# Reshaping an antibody's interface with a DUF1858 protein

The target is a DUF1858 domain-containing protein, or possibly one domain of it: MKLIKKEDKIGKVLKKFPQTAEIFNEFGLYCVGCMASEYETIEEGAKAHGKKDVEIEELVKKLNLKL

The starting binder is an antibody Fv: VH: QVQLVQSGAEVKKPGSSVKVSCKASGYTFTNYVTEWVRQAPGQGLEWMGIIITYRDKTDYNQRFKGRVTITADESTSTAYMELSSLRSEDTAVYYCARPPIGIPGGLALWGQGTLVTVSS VL: DIVMTQTPLSLSVTPGQPASISCRSSQSVVDDDGFTYLHWYLQKPGQSPQLLIYEGSNRVSGVPDRFSGSGSGTDFTLKISRVEAEDVGVYYCMQALEIRVTFGQGTKLEIK

Predicted starting complex, target first:
């Protein structure tokens, strides 16, 4: 079952599933103490860090596997 | 001491622009958003917009689309709100505010407010 | 835009008596995961607004326990169990479910 989508806010995913933090860190997206994650989707944050669509798909897959 | 300090009161003519500054101190400016809220005399609170400083990304109340520009200067830890094509109904106190991490829109820190008076 | 409607718009209360303020939203401000994006502010005369209650029911540190927030979905209530002179001001609810937040019209609380 796919509970995390690229349209979900990064901060909300982290709040709901704290174990996902290491996957976000692996992709360079986690900003500890940063308010931006409350307002950015996974897709938006990934693109701001230069990730392409295939990398975004991989990130979402890994996030869901961590659940 | 965590605080937001705004620029002083301004008197403007219709058709001109105003730029209000909001200097942050006591915290890492780029880790937080800054939001702008105004209040016309005797009226309620009206949200104007937000800047996500880390991304230099903004969103605005549609009512102000085209007239409001929110910017930030990381080197001085200062946010700015510029309102153009001023009208008499833009007379208001303008506030900057900031939520804590994890509580979107929970504006716990407010500037002192800047009165902008638009009159001919 | 999510419309926030407060009732009443004005209250006049004898000191020591309770007060209750209602806030209704045009759509739910509780998301699918149960997080509540409803906040309450108090603006005392001549001051900047101050956050009073966040996420429906949580008091900000230093806010007296005579203030309580409750509700869910589209209907929220702020209660003051015993009004004191320092509680005078305008109370606003606000939704933050969306990045474009919206305030209620405000409820002016006065002492008789």
């Amino acid at each position: 079952m796919k509970l995390i989508k690229k349209e979900d806010k990064i901060g909300k995913v982290l709040k709901k599933f704290p174990q996902t933090a290491e996957i976000f860190n692996e992709f360079g997206l986690y900003c500890v103490g940063c308010m931006a994650s409350e307002y950015e989707t996974i897709e938006e944050g990934a693109k701001a860090h230069g990730k392409k669509d295939v990398e975004i798909e991989e990130l979402v897959k890994k996030l869901n596997l961590k659940l | 001491q965590v605080q937001l300090v705004q620029s002083g009161a301004e008197v403007k003519k219709p058709g001109s622009s105003v730029k209000v500054s909001c200097k942050a101190s006591g915290y890492t400016f780029t880790n937080y958003v800054t939001e702008w809220v105004r209040q016309a005399p005797g009226q309620g609170l009206e949200w104007m917009g937000i800047i996500i400083t880390y991304r230099d990304k903004t969103d605005y109340n549609q009512r102000f689309k085209g007239r409001v520009t929110i910017t930030a200067d990381e080197s001085t830890s200062t946010a700015y709100m510029e309102l153009s094509s001023l009208r008499s109904e833009d007379t208001a106190v303008y506030y900057c505010a900031r939520p804590p991490i994890g509580i979107p829109g929970g504006l716990a820190l407010w500037g002192q407010g800047t009165l902008v008076t638009v009159s001919s | 835009d999510i419309v926030m409607t407060q009732t009443p718009l004005s209250l006049s209360v004898t000191p020591g008596q309770p007060a209750s303020i209602s806030c209704r939203s045009s759509q739910s401000v509780v998301d699918d995961d149960g997080f509540t994006y409803l906040h309450w502010y108090l603006q005392k005369p001549g001051q900047s607004p101050q956050l009073l209650i966040y996420e429906g029911s949580n008091r900000v540190s230093g806010v007296p326990d005579r203030f309580s927030g409750s509700g869910s979905g589209t209907d929220f209530t702020l209660k003051i169990s015993r009004v004191e002179a320092e509680d005078v001001g305008v109370y606003y609810c606000m939704q933050a479910l969306e990045i474009r937040v919206t305030f209620g019209q405000g409820t002016k609380l006065e002492i008789k």

HC and LC mark the antibody's heavy and light chains, and residues with neither label belong to the target. Numbering runs sequentially along each chain and follows no antibody scheme. All structures and binding effects here come from computation, with nothing measured at the bench.

The site has two parts. The heavy chain gathers mostly nonpolar side chains around target Met35, Ala36 and Tyr39, beside a loop bearing Cys31, Gly33 and Cys34. The light chain faces a helix carrying Lys12, Lys15 and Lys16, which it meets with acidic side chains and a phenylalanine.

## Around target Met35, Ala36 and Tyr39

The first mutant puts proline in place of HC Ile52, and predicted affinity decreases from that of the starting design. The isoleucine rests against Ala36 and Tyr39. The mutant has no reliable bound structure, but proline probably gives up that packing and may distort the backbone.

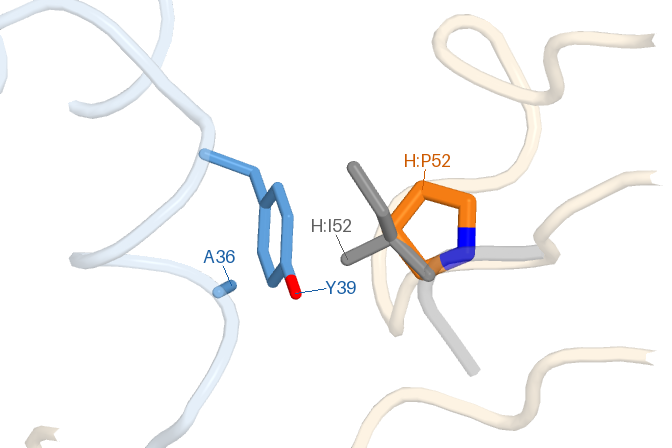
Proline in place of HC Ile52 near target Ala36 and Tyr39, with the old side chain gray, the new one orange and target residues blue. Here and below, any dashes link polar atoms that lie close in one sampled model; only those that persist from model to model count as bonds in the text.

Next come tryptophan in place of HC Val33 and glutamine in place of LC Phe35. The predicted effect is strongly negative. The valine touches Met35 and Tyr39, while the phenylalanine lies against Lys12 and Lys15. The new contacts are uncertain, so crowding by tryptophan, loss of the phenyl ring or both could be responsible.

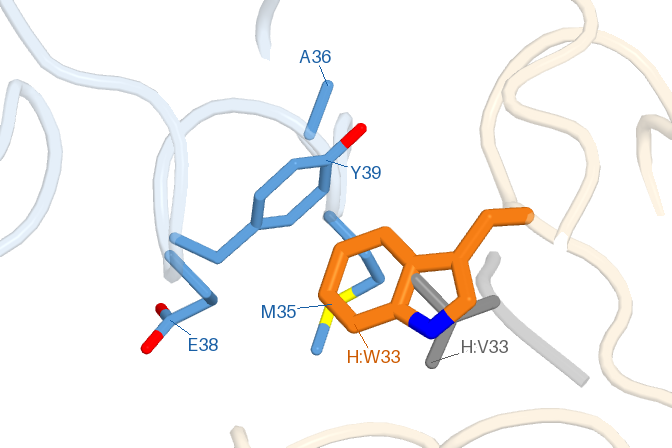
Tryptophan in place of HC Val33, with target Met35, Ala36, Glu38 and Tyr39.

With leucine in place of HC Asn31, arginine in place of HC Glu35 and alanine in place of HC Gly105, predicted affinity decreases. Originally, HC Asn31 touches Cys34 and shares a backbone hydrogen bond with Met35. HC Glu35 grazes Tyr39, which hydrogen-bonds to the backbone of HC Gly105. Extra bulk near Tyr39 might disturb this arrangement, though the mutant cannot be placed with confidence.

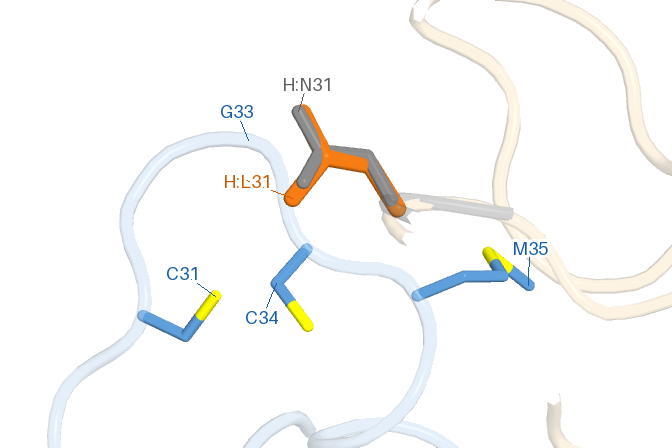
Leucine in place of HC Asn31, overlaid on the earlier pose beside target Cys31, Gly33, Cys34 and Met35.

Arginine in place of HC Tyr54 increases predicted affinity. The tyrosine touches only Ala36, whereas arginine also reaches Cys31 and Cys34. Its long, flexible side chain seems to follow the loop better, enough to offset a lost hydrogen bond between HC Arg55 and His49. This mutant replaces the starting design as the running best.

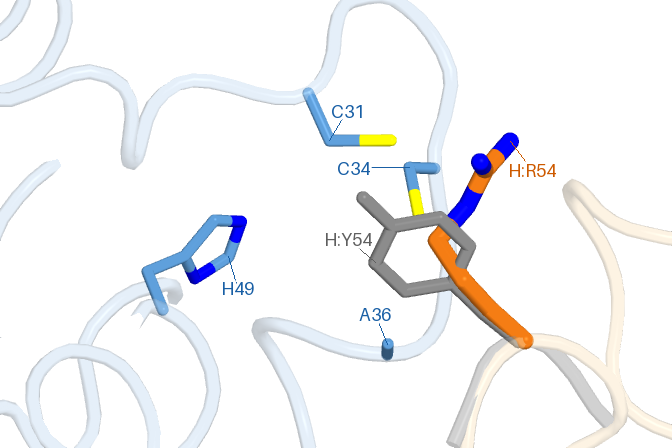
Arginine in place of HC Tyr54, with target Cys31, Cys34, Ala36 and His49.

Threonine in place of LC Ile99 leaves predicted affinity about the same. Both branched side chains touch Tyr39, suggesting that this spot tolerates some polarity. Contacts from HC Asn31 to Cys34 and from LC Phe35 to Lys16 disappear at no evident cost. The running best keeps isoleucine.

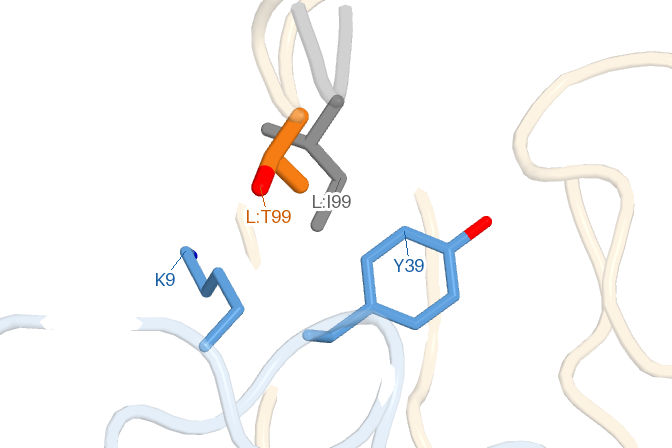
Threonine in place of LC Ile99, with target Lys9 and Tyr39.

For isoleucine in place of HC Val33, the predicted effect is negative. Both residues sit against Met35 and Tyr39, so the contacts alone do not explain it. The space may be too snug for an extra carbon, which would also fit the earlier tryptophan mutant.

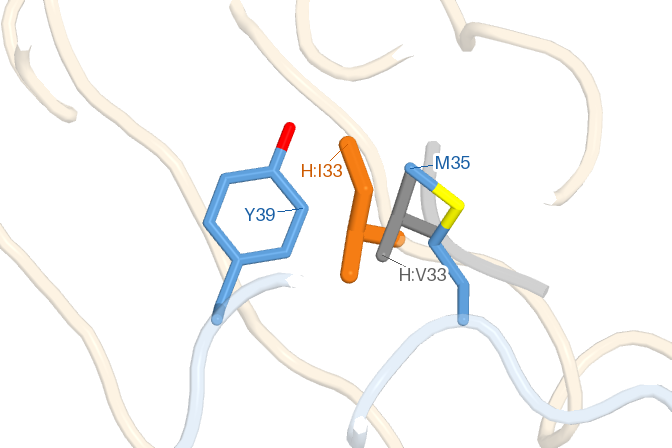
Isoleucine in place of HC Val33, with target Met35 and Tyr39.

Another mutant combines phenylalanine in place of HC Arg55, glutamate in place of HC Ile101 and proline in place of LC Asp33. Predicted affinity decreases, and no dependable pose emerges. The changes remove the charges that pair HC Arg55 with Glu40 and LC Asp33 with Lys12 and Lys16. They also put an acid where HC Ile101 covers Gly33, Cys34 and Met35. Any of these could be costly.

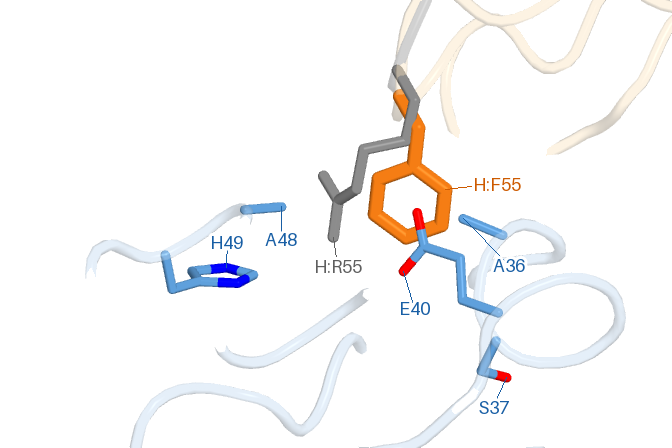
Phenylalanine in place of HC Arg55, overlaid on the earlier pose near target Glu40, Ala48 and His49.

Leucine in place of HC Pro99 sharply decreases predicted affinity. The proline nestles against Met35, and its ring restricts the backbone at the base of the third HC binding loop. How the mutant would sit is unclear, but leucine may both crowd Met35 and loosen the loop.

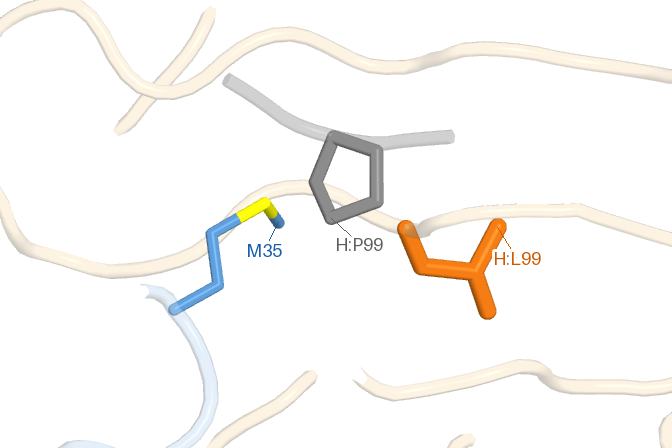
Leucine in place of HC Pro99, beside target Met35.

## The lysine helix and its neighbours

Glutamate in place of HC Tyr32, threonine in place of HC Ile50 and aspartate in place of LC Glu55 together have a strongly negative predicted effect. In the running best, these positions respectively brush Met35, press on Tyr39 and form a salt bridge with Lys15. Lost nonpolar surface and a shorter reach toward the lysine are plausible causes, but there is no trustworthy pose and no single change can be blamed.

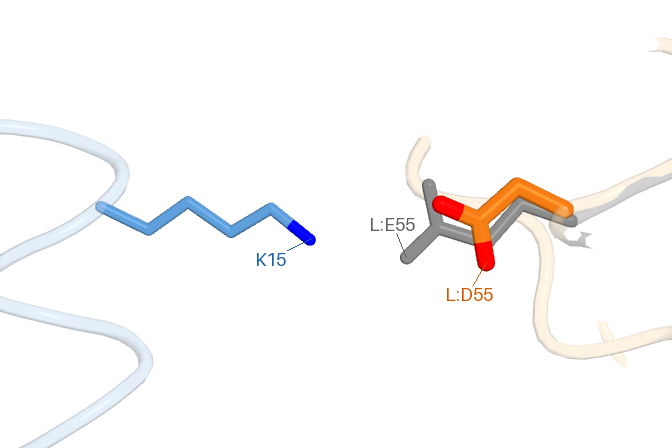
Aspartate in place of LC Glu55, overlaid on the earlier pose beside target Lys15.

With methionine in place of HC Pro104 and tyrosine in place of LC Asp33, predicted affinity increases. The aspartate's salt bridges to Lys12 and Lys16 give way to a ring that touches Lys2, Asp8, Val13, Lys16 and Phe17, with a hydrogen bond to Asp8. Tyrosine appears to reach nonpolar surface lying among the charges.

The methionine keeps the proline's contact with Tyr39 but drops Met35 and Glu38. Elsewhere, HC Tyr32 settles against Met35, LC Tyr37 meets Lys12 and the HC Gly102 backbone bonds to Lys15, while HC Arg55 leaves Ala48. This mutant alone cannot divide the credit, and both changes enter the running best.

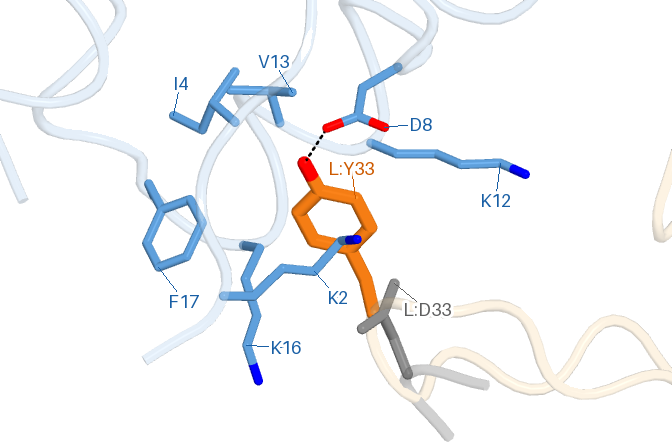
Tyrosine in place of LC Asp33, among target Lys2, Asp8, Lys12, Val13, Lys16 and Phe17.

Tryptophan in place of LC Asp31 brings a large decrease in predicted affinity. The new ring lies against Lys12 and Lys16, but the aspartate's salt bridge to Lys12 is gone. Nearby LC Tyr33 also loses its hold on Asp8 and Val13, hydrogen bond included, suggesting that the bulky newcomer displaces its neighbour.

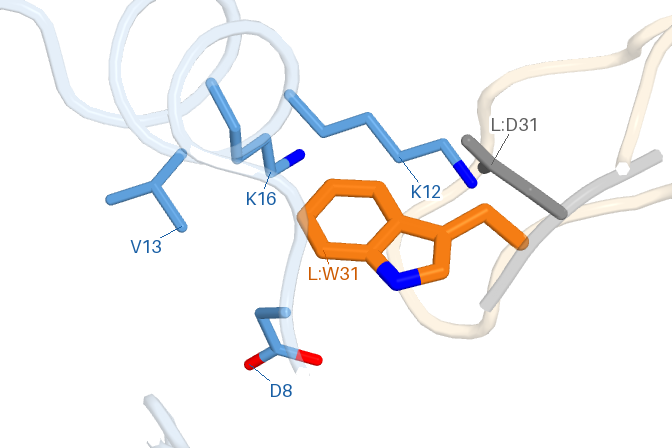
Tryptophan in place of LC Asp31, with target Asp8, Lys12, Val13 and Lys16.

## Along the target's cysteine loop

The next mutant has glycine in place of HC Glu35, tyrosine in place of HC Arg54 and arginine in place of LC Tyr37. Its predicted effect is strongly negative, and its pose is unresolved. It gives up the arginine lying along Cys31, Cys34 and Ala36, removes a side chain at the edge of Tyr39, and puts a positive charge where a ring touches Lys12. Repulsion and lost packing may both contribute.

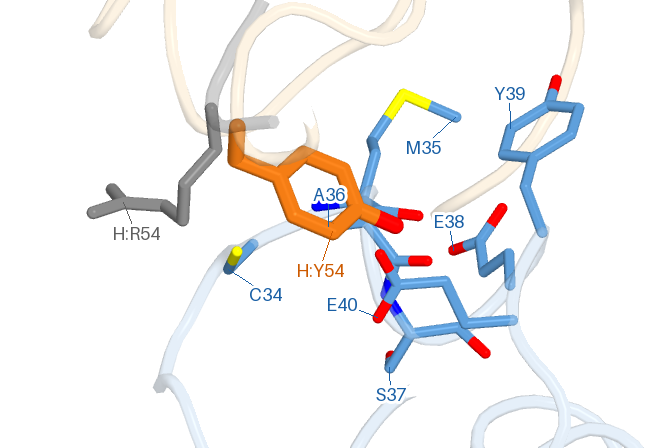
Tyrosine in place of HC Arg54, overlaid on the earlier pose along target Cys34 through Glu40.

Pairing leucine in place of HC Ile101 with threonine in place of LC Ile99 has an essentially neutral predicted effect. Leucine covers Gly33, Cys34 and Met35 as isoleucine does, and threonine again meets Tyr39. Both swaps seem to preserve the fit, and neither is adopted here.

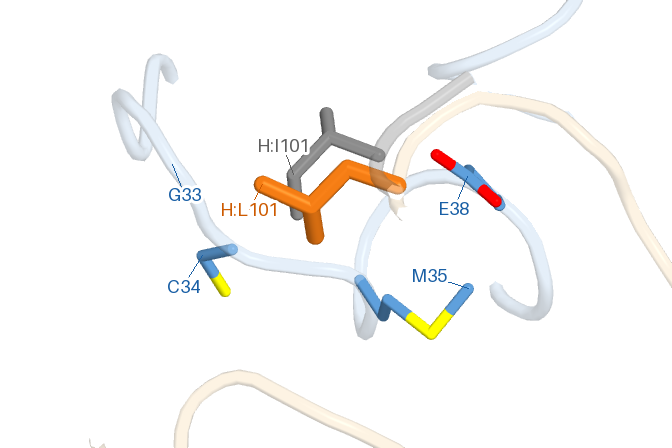
Leucine in place of HC Ile101, with target Gly33, Cys34, Met35 and Glu38.

Combining valine in place of HC Thr53, threonine in place of HC Pro100 and leucine in place of HC Ile101 has a positive predicted effect. The contacts offer little explanation. Before and after, HC position 53 has no steady target contact and HC position 100 only skims Met35. Leucine keeps Gly33 and Met35 but loses Cys34.

Farther away, LC Asp32 gains a salt bridge to Lys12. Lost are the hydrogen bond from HC Asn31 to Gly33, the LC Tyr37 contact with Lys12 and a salt bridge from LC Glu98 to Lys9. The loops may have shifted subtly, and all three changes join the running best.

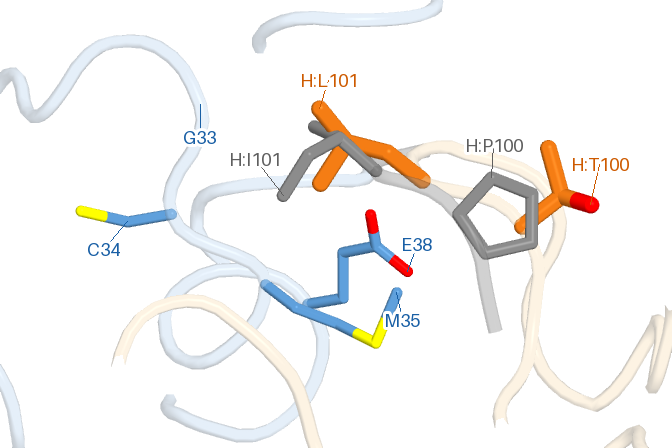
Leucine in place of HC Ile101 and threonine in place of HC Pro100, with target Gly33, Cys34, Met35 and Glu38.

## The rings facing the lysines and Met35

Putting aspartate back in place of LC Tyr33 greatly decreases predicted affinity. Aspartate forms salt bridges with Lys2 and Lys16, but gives up the tyrosine's hydrogen bond to Asp8 and its packing against Asp8, Lys12, Val13 and Phe17. LC Asp32 also loses its bridge to Lys12, though it escapes the like charge of Asp8. This reversal isolates the tyrosine's value and suggests that broad packing matters more than charge pairing at this position.

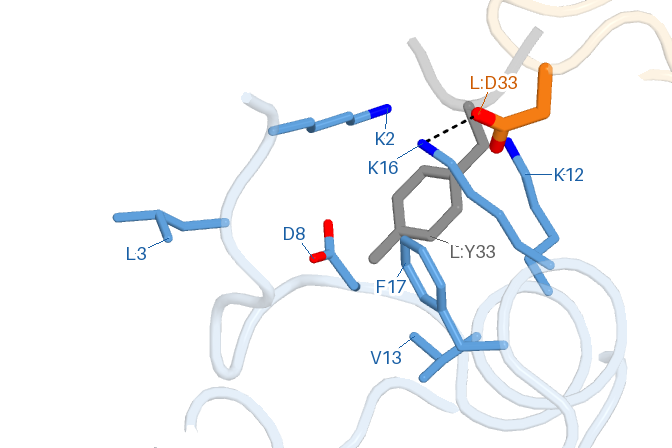
Aspartate in place of LC Tyr33, among target Lys2, Asp8, Lys12, Val13, Lys16 and Phe17.

With tryptophan in place of HC Tyr32, the predicted effect is negative. Either ring touches Met35, but in the mutant HC Asn31 loses Gly33 and HC Met104 trades Tyr39 for Lys15. The larger ring may nudge the surrounding loops out of position.

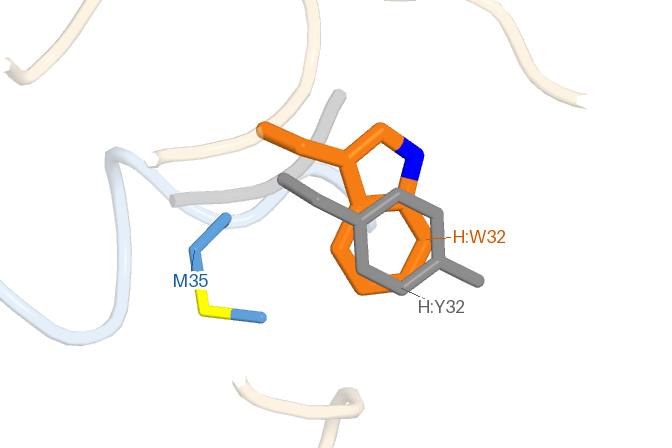
Tryptophan in place of HC Tyr32, beside target Met35.

Arginine in place of LC Phe35 decreases predicted affinity steeply. The phenylalanine lies across Lys12, Lys15 and Lys16, whose long hydrocarbon stems can accommodate a ring. No convincing pose is found for the mutant, but a positive side chain among these lysines would probably be repelled.

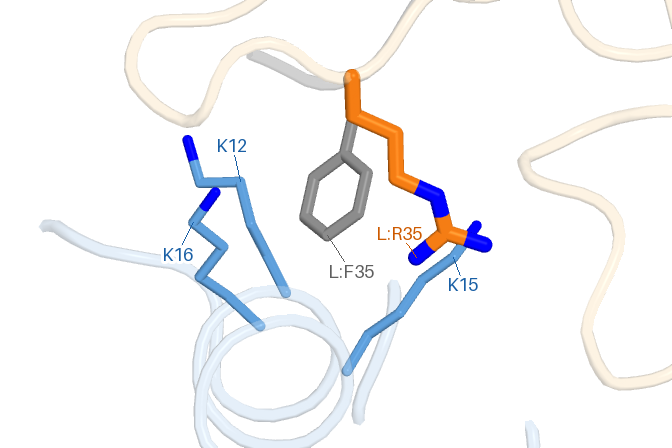
Arginine in place of LC Phe35, with target Lys12, Lys15 and Lys16.

## The interface as a whole

The best design overall carries HC Val53, HC Arg54, HC Thr100, HC Leu101, HC Met104 and LC Tyr33: VH: QVQLVQSGAEVKKPGSSVKVSCKASGYTFTNYVTEWVRQAPGQGLEWMGIIIVRRDKTDYNQRFKGRVTITADESTSTAYMELSSLRSEDTAVYYCARPTLGIMGGLALWGQGTLVTVSS VL: DIVMTQTPLSLSVTPGQPASISCRSSQSVVDDYGFTYLHWYLQKPGQSPQLLIYEGSNRVSGVPDRFSGSGSGTDFTLKISRVEAEDVGVYYCMQALEIRVTFGQGTKLEIK

Its predicted affinity is far higher than that of the starting design, and its interface is modelled with moderate confidence.

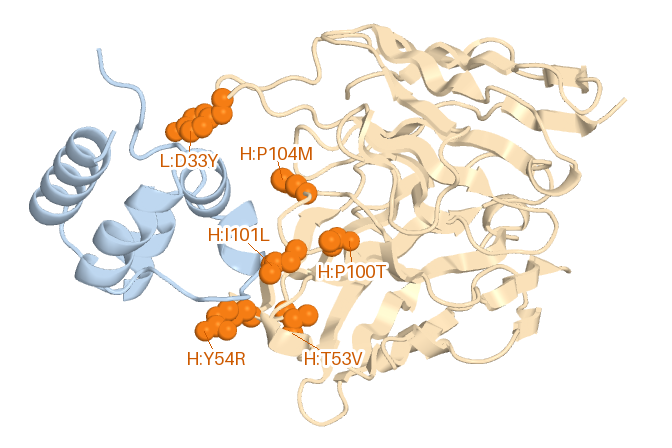
The whole final complex, with the target pale blue, the binder pale orange and side chains that differ from the start as orange spheres.

Around Met35 and Tyr39, the predictions favor a close nonpolar fit. HC Val33, HC Ile52 and HC Pro99 each outperform the single replacement tried, as does HC Tyr32, so extra bulk and a proline at HC position 52 are best avoided. The cysteine loop favors the long reach of HC Arg54. There is more latitude at HC position 101, which takes isoleucine or leucine, and at LC position 99, which takes isoleucine or threonine.

Along the lysine helix, the predictions favor a mix of rings and acids. LC Tyr33 reaches Val13 and Phe17 while bonding to Asp8, LC Phe35 lies over the lysines, and the small LC Asp31 pairs with Lys12. The salt bridges from LC Glu55 to Lys15 and, across the site, from HC Arg55 to Glu40 look worth keeping, though neither is tested alone. What to avoid on this helix is a positive charge at LC position 35, a bulky ring at LC position 31, and a short acid where tyrosine can fill LC position 33.